# Mutating a minibinder against a rhodanese domain-containing protein

Target sequence: MGISQSMQKINFEDMQTAIKNPEIYLLINTLSDLEQGCLILNTVPASKEETIINHHMYSSKRIRIVIYGRNSSDDKIYKKYDQLIKLGFSNVFIYVGGMFEWLMLQDIYGYEEFPTTIKQLDFLKYKPPTRLNISLIEN

Starting binder sequence: HRGETKEERSERLEKEAQKLQKRVNAVIEREKSGGKSDTREEARELKKELIRGVREAYESGDPDIEEAFELLFIKIKEAEREQ

Here is the predicted structure of the unmutated complex.
């Protein structure tokens, strides 16, 4: 049976809720292996993801899974989303802003409100690729 | 705001980015001139406005406007790191 459904996107307030409810929400990421040292708090490291997903695949596919990537241009989150849907998980969500947005918010509101596994002082390395950079402001 | 078209939203956000650019530039110039204590709070408030712009541009699917807000946020951060 073919299914057409809208991708479920969440905001940073929902991410804060997910962090506070680790028994309900499973957070996974699409950051590179070299970037696993700084994750949003309670995120499953990539090295443990397969084991944990397999556990839920055979126990309960109703667990809520939140996927985030490096920044808003990270296309790997959509591939991961499709994979989990095909495995039969029914509650899959995407935090589009990713680590870059989270770290911008941490800069504004502080670590307590936007926790990570370590403090990353140089969050600019997570920024999206520059596009055209014309007309609206610095041009 | 409620009921605006995508084009009207883009025009509004573009105007907001241009207004914020002026404030960002002014804050950075005041920091260079030694007004550090007064600029910290304004810089923080600007960052809040910029990230709201980033989020709203995400929702509208307008990546050029999203980039404009992001570049202004980055400009503040770069100025802070030079101190």
């Amino acid at each position: 049976m073919g299914i057409s459904q809208s991708m479920q996107k969440i905001n940073f307030e929902d991410m804060q809720t997910a962090i506070k409810n680790p028994e309900i929400y499973l957070l996974i990421n699409t950051l590179s292996d070299l970037e696993q040292g700084c994750l949003i708090l309670n995120t499953v490291p990539a090295s443990k993801e397969e084991t944990i997903i397999n556990h839920h695949m055979y126990s309960s596919k109703r667990i809520r899974i939140v996927i985030y990537g490096r920044n808003s241009s990270d296309d790997k989150i959509y591939k991961k989303y499709d994979q989990l849907i095909k495995l039969g998980f029914s509650n899959v969500f995407i935090y589009v802003g990713g680590m870059f947005e989270w770290l911008m918010l941490q800069d504004i509101y502080g670590y307590e409100e936007f926790p990570t596994t370590i403090k990353q002082l140089d969050f600019l390395k997570y920024k999206p690729p520059t596009r055209l950079n014309i007309s609206l402001i610095e041009n | 705001h409620r009921g605006e078209t995508k084009e009207e939203r883009s025009e509004r956000l573009e105007k907001e980015a241009q207004k914020l650019q002026k404030r960002v530039n002014a804050v950075i110039e005041r920091e260079k001139s030694g007004g550090k204590s007064d600029t910290r709070e304004e810089a923080r408030e600007l960052k809040k406005e910029l990230i709201r712009g980033v989020r709203e541009a995400y929702e509208s699917g307008d990546p050029d406007i999203e980039e404009a807000f992001e570049l202004l946020f980055i400009k503040i951060k770069e100025a802070e790191r030079e101190q």

The target is a rhodanese domain-containing protein from metagenomes, possibly a single domain of it, and the binder is a helical minibinder of 83 residues. Every structure and outcome here is computed rather than measured.

The site has a helical face that presents target residues Phe100, Met104, Leu105 and Ile108, along with the acidic Glu101 and Asp107. Loop residues from Asp122 to Ile137 extend it. The binder's second helix rests on the helical face, its third spans both face and loop, and its first reaches target Leu136 and Ile137.

Each mutant is made from, and compared with, the working design, meaning the best so far. Mutations are always in the binder, and residues numbered above 83 always belong to the target.

## Q21F/K77L

With Q21F/K77L, the binder is predicted to hold the target about as before. Binder Gln21 hydrogen-bonds to the backbone of Ile137, whereas phenylalanine simply lies against Ile137 and Glu138. Leucine at 77 gives up a salt bridge to Asp107 and touches Phe123 and Leu124. New packing may offset the lost polar bonds. Neither mutation is kept.

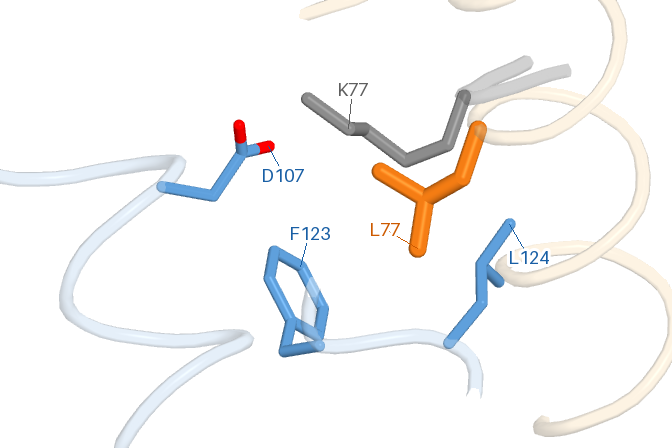
K77L beside Asp107, Phe123 and Leu124, with the old side chain gray, the new one orange and target residues blue. Throughout, dashed lines are the polar contacts of just the one model drawn; the text goes by what most predictions agree on, which may be fewer bonds.

## E66L/E70L

The predicted effect of E66L/E70L is a large drop in target engagement. Binder Glu66 hydrogen-bonds to target Ser72, but leucine there finds no lasting partner. Position 70 moves from Phe100 and Pro128 to Met104 as the whole binder shifts, losing hydrogen bonds to the backbones of Ile108 and Ile137. One or both glutamates may help set the pose, and both stay.

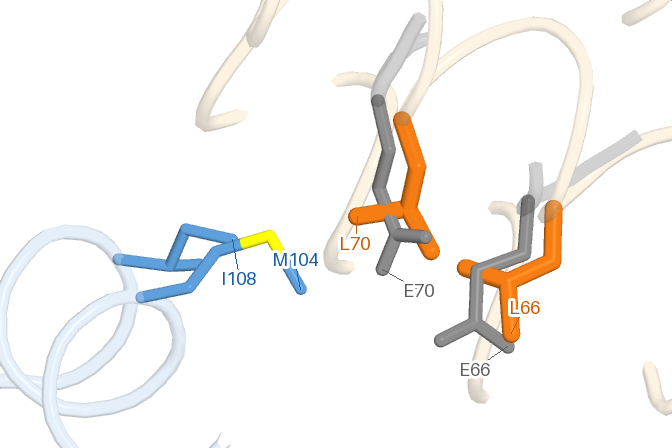
E66L and E70L near target Met104 and Ile108, with the old binder superimposed on the new pose.

## E14K/Y58T

Placed in the working design, E14K/Y58T leaves modelled binding about where it was. Position 14 touches Leu136 with either charge, suggesting that the contact relies on the side chain's carbon stem. Binder Tyr58 only grazes target Ser72, while threonine rests on Val96. The pair is not carried forward.

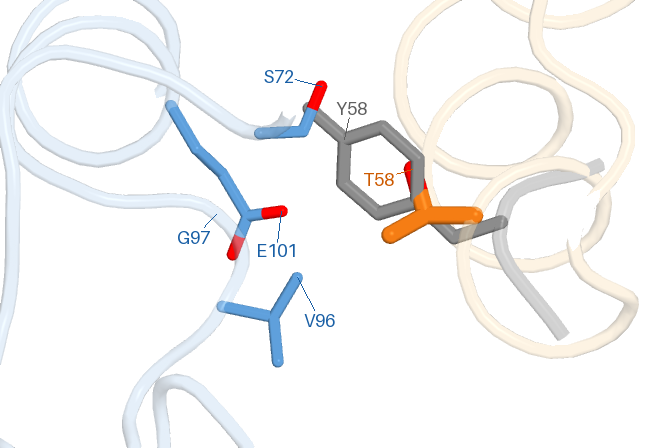
Y58T among target Ser72, Val96, Gly97 and Glu101.

## E66Y/I74Q

Between the working design and the E66Y/I74Q mutant, the better predicted binder is the working design, by far. Tyrosine at 66 loses the hydrogen bond to target Ser72. Glutamine at 74 keeps isoleucine's neighbours, Phe100, Leu124 and Lys127, but puts a polar amide in largely hydrophobic surroundings, where shedding water is costly. Either mutation could be responsible.

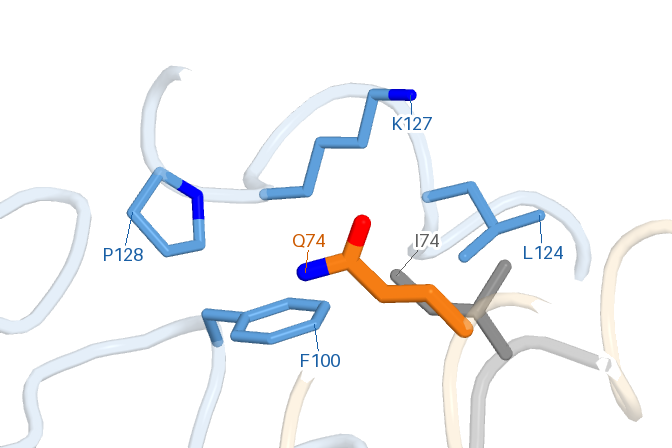
I74Q with target Phe100, Leu124, Lys127 and Pro128.

## Q21Y/A68V

The Q21Y/A68V mutant is computed to bind about as strongly as the working design. Tyrosine at 21, like phenylalanine earlier, trades the backbone hydrogen bond for contact with both Ile137 and Glu138. Valine at 68 meets Ile137 just as alanine does, so there seems to be room for a little extra bulk. The working design is unchanged.

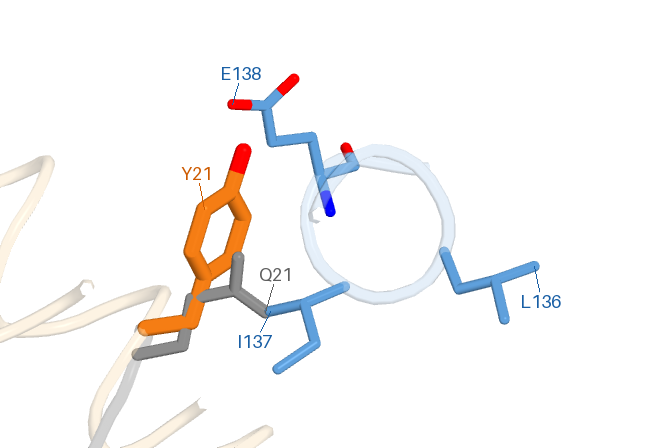
Q21Y alongside target Leu136, Ile137 and Glu138.

## I51V/K77M

With I51V/K77M, the binder is expected to grip the target much as before. Valine at 51, though smaller than isoleucine, still reaches Met104, Leu105 and Ile108. Methionine at 77 stays against Asp107 and Phe123 without lysine's salt bridge, a second hint that this bridge is dispensable. Neither is adopted.

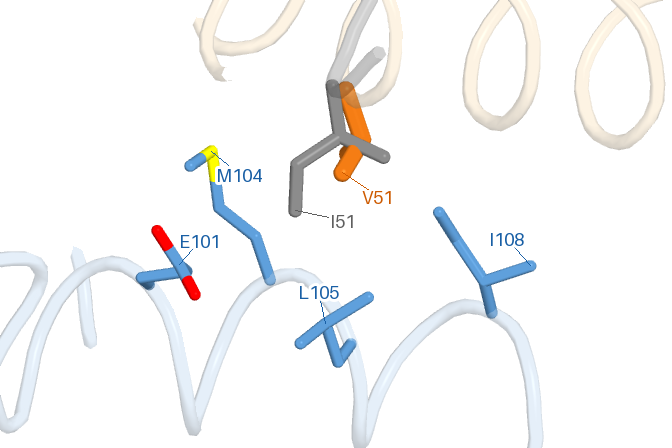
I51V facing target Glu101, Met104, Leu105 and Ile108.

## I51L/E67W

For I51L/E67W, predicted target engagement is comparable to that of the working design. Leucine at 51 covers the same hydrophobic patch. Tryptophan at 67 loses glutamate's hydrogen bond to the Arg131 backbone but spreads along the loop to Pro128 and Ile134. Touching more of the target need not improve a design, and the pair is set aside.

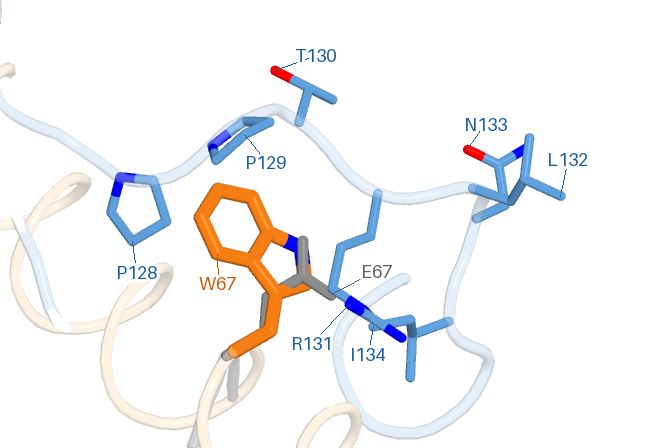
E67W along the target loop from Pro128 to Ile134.

## I51M/P63Y

Introducing I51M/P63Y leaves computed binding essentially unmoved. Methionine at 51 keeps the hydrophobic contacts and also reaches Glu101. Tyrosine at 63 leans on Arg131, which proline only brushes. These added contacts bring no evident benefit, so the starting sequence remains the working design.

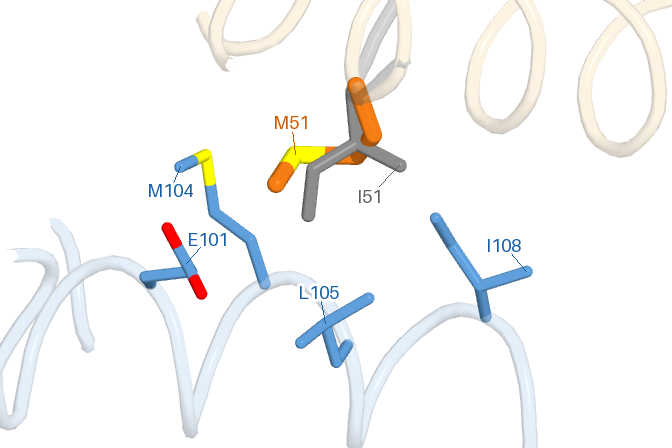
I51M against target Glu101, Met104, Leu105 and Ile108.

## P63Q/I74Y

Of the P63Q/I74Y mutant and the working design, the working design is predicted to bind far better. Position 63 is marginal before and after. Tyrosine at 74, however, loses isoleucine's hold on Phe100, Leu124 and Lys127, and the salt bridge from binder Arg55 to target Glu13 also disappears. The likeliest reading is that the large ring cannot fit where isoleucine sits.

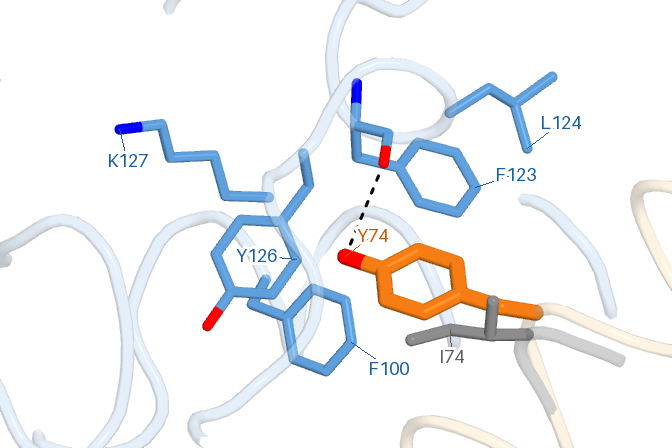
I74Y near target Phe100, Phe123, Leu124 and Lys127.

## E67A/F73N

The E67A/F73N mutant is predicted to bind much more weakly than the working design, and is dropped. It cannot be placed reliably on the target, so its contacts are unknown. Originally, binder Glu67 bonds to the Arg131 backbone and binder Phe73 nestles among Met104, Ile108 and Phe123. A small, polar asparagine would probably fill that hydrophobic space poorly.

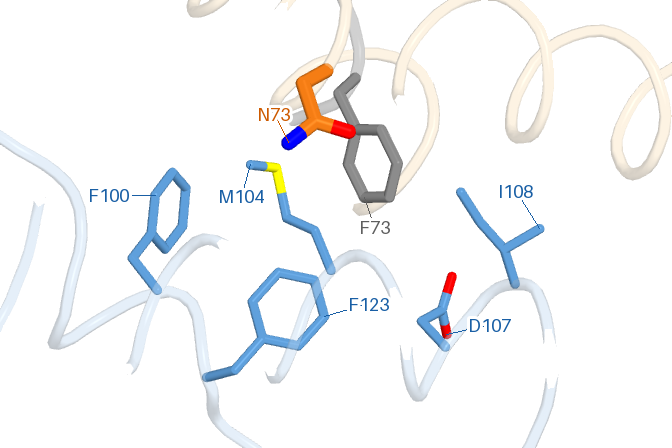
F73N, with the mutant overlaid on the earlier pose, near target Met104, Ile108 and Phe123.

## Y58D/L72I

With Y58D/L72I, the binder is expected to bind less avidly, so both mutations are discarded. Aspartate at 58 makes no stable contact where tyrosine grazes target Ser72, and its charge may be repelled by nearby Glu101. Isoleucine at binder position 72 still touches Ile137, although its different branching could also carry a cost.

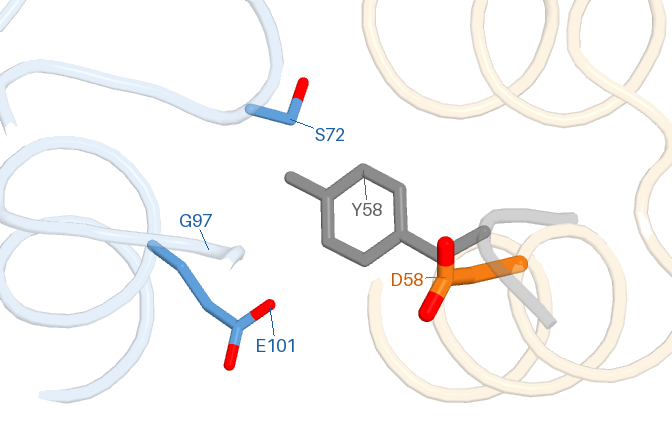
Y58D with target Ser72, Gly97 and Glu101.

## A17V/R55Y

A17V/R55Y has little effect on modelled target engagement. Valine at 17, like alanine, stays at the fringe near Ile137. Tyrosine at 55 keeps arginine's contact with target Phe12 and swaps the salt bridge to target Glu13 for a hydrogen bond to Glu101, plausibly an even exchange. The working design stands.

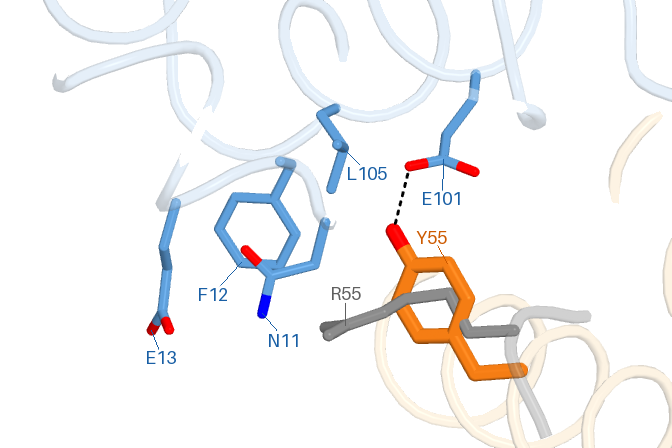
R55Y among target Phe12, Glu13, Glu101 and Leu105.

## K75R/R81L

Placed in the working design, K75R/R81L shifts predicted binding favorably. Binder Lys75 has no regular partner, whereas arginine just reaches Ile137 and Asn139. Leucine at 81 gives up a salt bridge to Asp122 and only skims Leu124. Meanwhile, binder Gln21 moves its hydrogen bond from the backbone of Ile137 to that of Glu138. These contacts do not readily explain the gain. Both mutations join the working design.

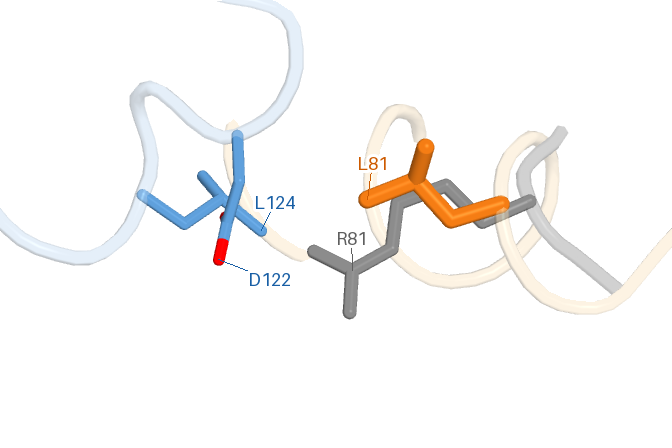
R81L beside target Asp122 and Leu124.

## I65W/A68F

Between the updated working design and its I65W/A68F mutant, the predictions favor the working design. Tryptophan at 65 loses isoleucine's contact with Leu136. Phenylalanine at 68 keeps Ile137 but exchanges Leu136 for Ile134, and binder Glu14 and Leu72 lose their loop contacts too. The added bulk may keep this stretch of the target from settling against the binder.

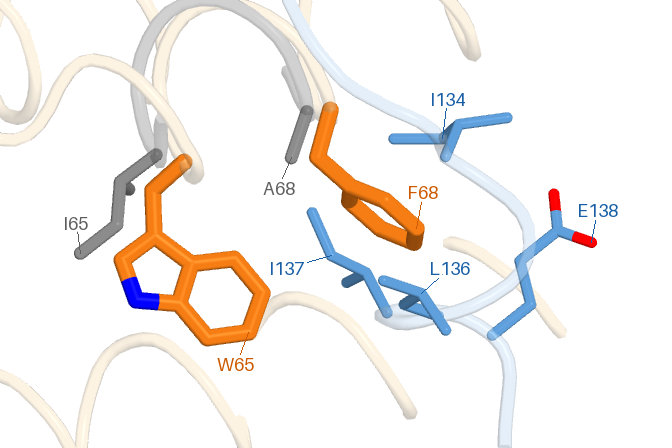
I65W and A68F near target Ile134, Leu136, Ile137 and Glu138.

## L72F/E78D

The L72F/E78D mutant is computed to bind more weakly than the working design and is not kept. Phenylalanine at 72 touches Ile137 as leucine does, and either acid at 78 hardly reaches Leu124. Binder Leu71 loses Ile134 while binder Glu67 gains Thr130, which suggests some rearrangement but leaves the cause unclear.

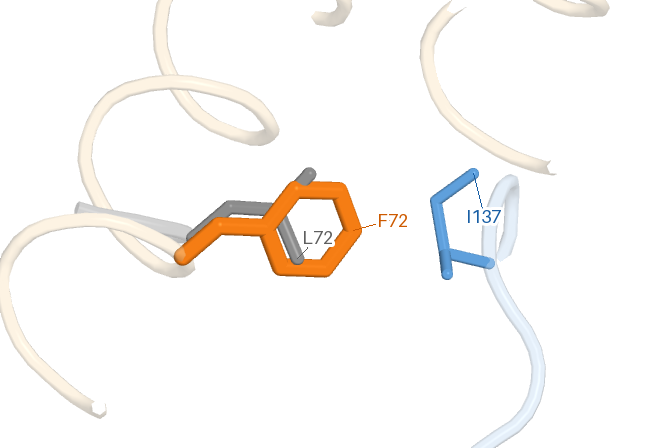
L72F next to target Ile137.

## F73Y/R75F

With F73Y/R75F, the binder is predicted to hold the target less tightly. Tyrosine at 73 retains phenylalanine's packing and adds hydrogen bonds to Asp107 and the Met104 backbone. Phenylalanine at 75 loses arginine's light contact with Ile137 and Asn139. The new bonds may not repay the cost of burying a hydroxyl, or the loss of arginine may matter. Neither mutation is retained.

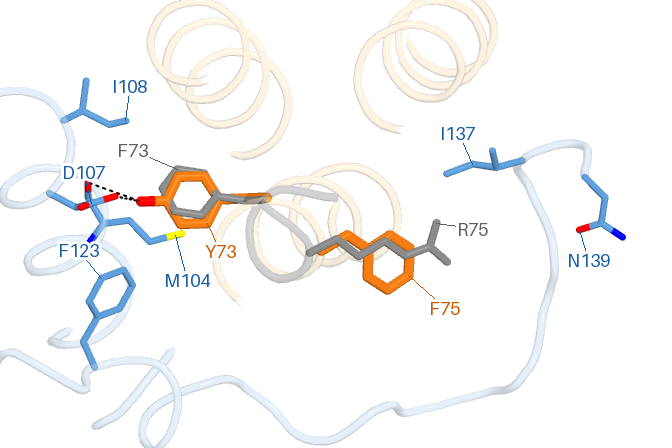
F73Y and R75F with target Met104, Asp107, Ile108, Phe123, Ile137 and Asn139.

## I51V/E67A

For I51V/E67A, computed target engagement is on a par with the working design, which stays as it is. Valine again preserves the contacts at 51. Alanine at 67 loses the backbone hydrogen bond but still touches Arg131. Since E67A is tolerated here, F73N becomes the likelier cause of the large loss with E67A/F73N.

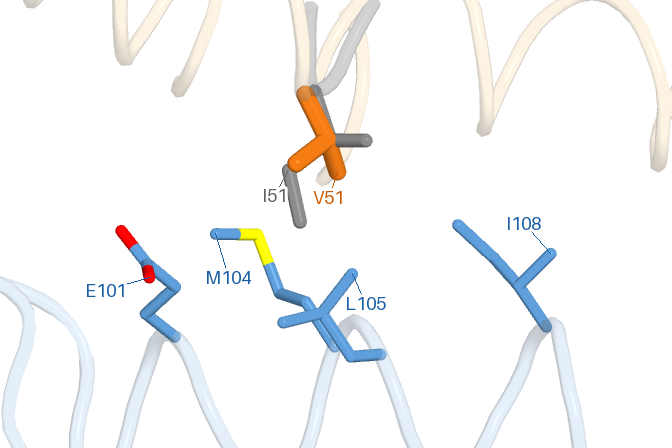
I51V beside target Glu101, Met104, Leu105 and Ile108.

## Y58R/E66Q

Adding Y58R/E66Q moves predicted binding in a favorable direction. In the working design, binder Tyr58 now rests on Val96 and hydrogen-bonds to target Lys9. Arginine keeps Val96 and replaces that bond with a salt bridge to Glu101. Glutamine at 66 removes a negative charge while preserving the hydrogen bond to target Ser72, and binder Asp64 gains a salt bridge to Arg131.

Charge complementarity would fit the series at 58, where aspartate accompanies a loss, threonine no change and arginine a gain, though none is tested alone. Both mutations are carried forward.

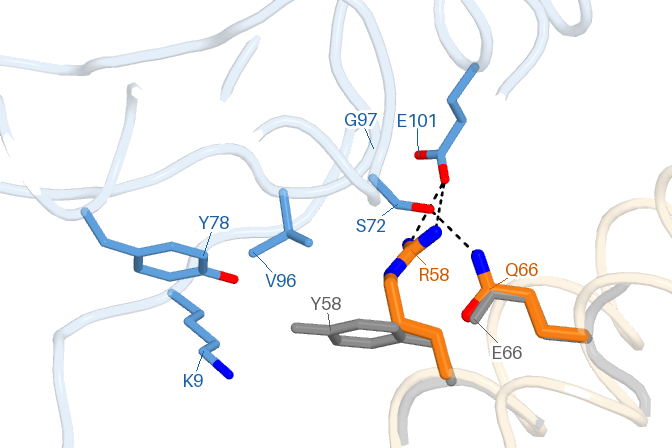
Y58R and E66Q among target Lys9, Ser72, Val96 and Glu101.

## A17L/I51V

Of the working design and the A17L/I51V mutant, neither is clearly the better predicted binder. Leucine at 17 settles against Leu136 and Ile137, where alanine scarcely reaches, but binder Glu14 loses Leu136, perhaps cancelling the benefit. Valine at 51 keeps the usual partners. The pair is not adopted.

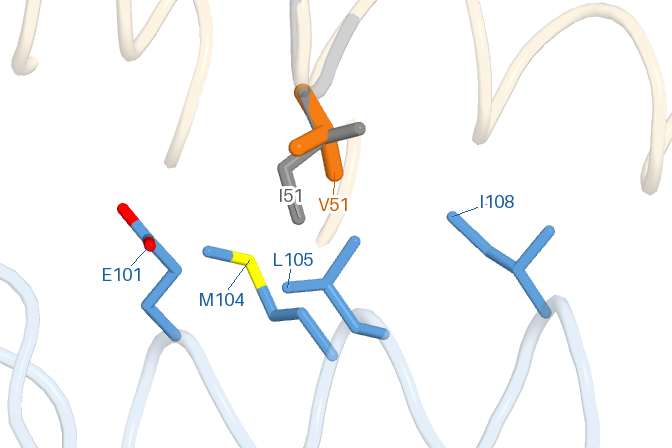
I51V with target Glu101, Met104, Leu105 and Ile108.

## The resulting design

The best design carries Y58R/E66Q/K75R/R81L. It is predicted to bind far better than the starting design, and its interface is modelled with confidence. In this complex, binder Arg75 hydrogen-bonds to the Glu138 backbone and lies against Asn139.

Final binder sequence: HRGETKEERSERLEKEAQKLQKRVNAVIEREKSGGKSDTREEARELKKELIRGVREARESGDPDIQEAFELLFIRIKEAELEQ

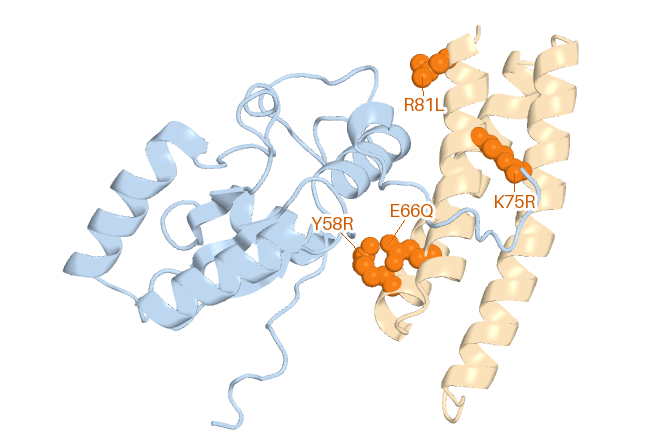
The whole complex, with the target pale blue, the binder pale orange and the Y58R/E66Q/K75R/R81L side chains as orange spheres.

## What this target wants from a binder

Because the mutations come in pairs, preferences at single positions are inferences. The predictions favor a well-fitted hydrophobic centre, with binder Phe73 against Met104, Ile108 and Phe123, and binder Ile74 against Phe100, Leu124 and Lys127. Position 51 covers the helical face about equally well with isoleucine, valine, leucine or methionine. Near Leu136 and Ile137, they favor keeping binder Ile65 and Leu72, with a small residue at 68.

Around that centre, the predictions favor arginine at 58 facing Glu101, glutamine at 66 bonding to target Ser72, and arginine at 75 together with leucine at 81. Binder positions 14, 17, 21, 55, 67 and 77 accept substitutions without evident gain. The changes to avoid are polar side chains or tyrosine at 73 and 74, an acid at 58, loss of the hydrogen bond at 66, leucine at 70 alongside that loss, and bulky aromatic rings at 65, 68 and 72.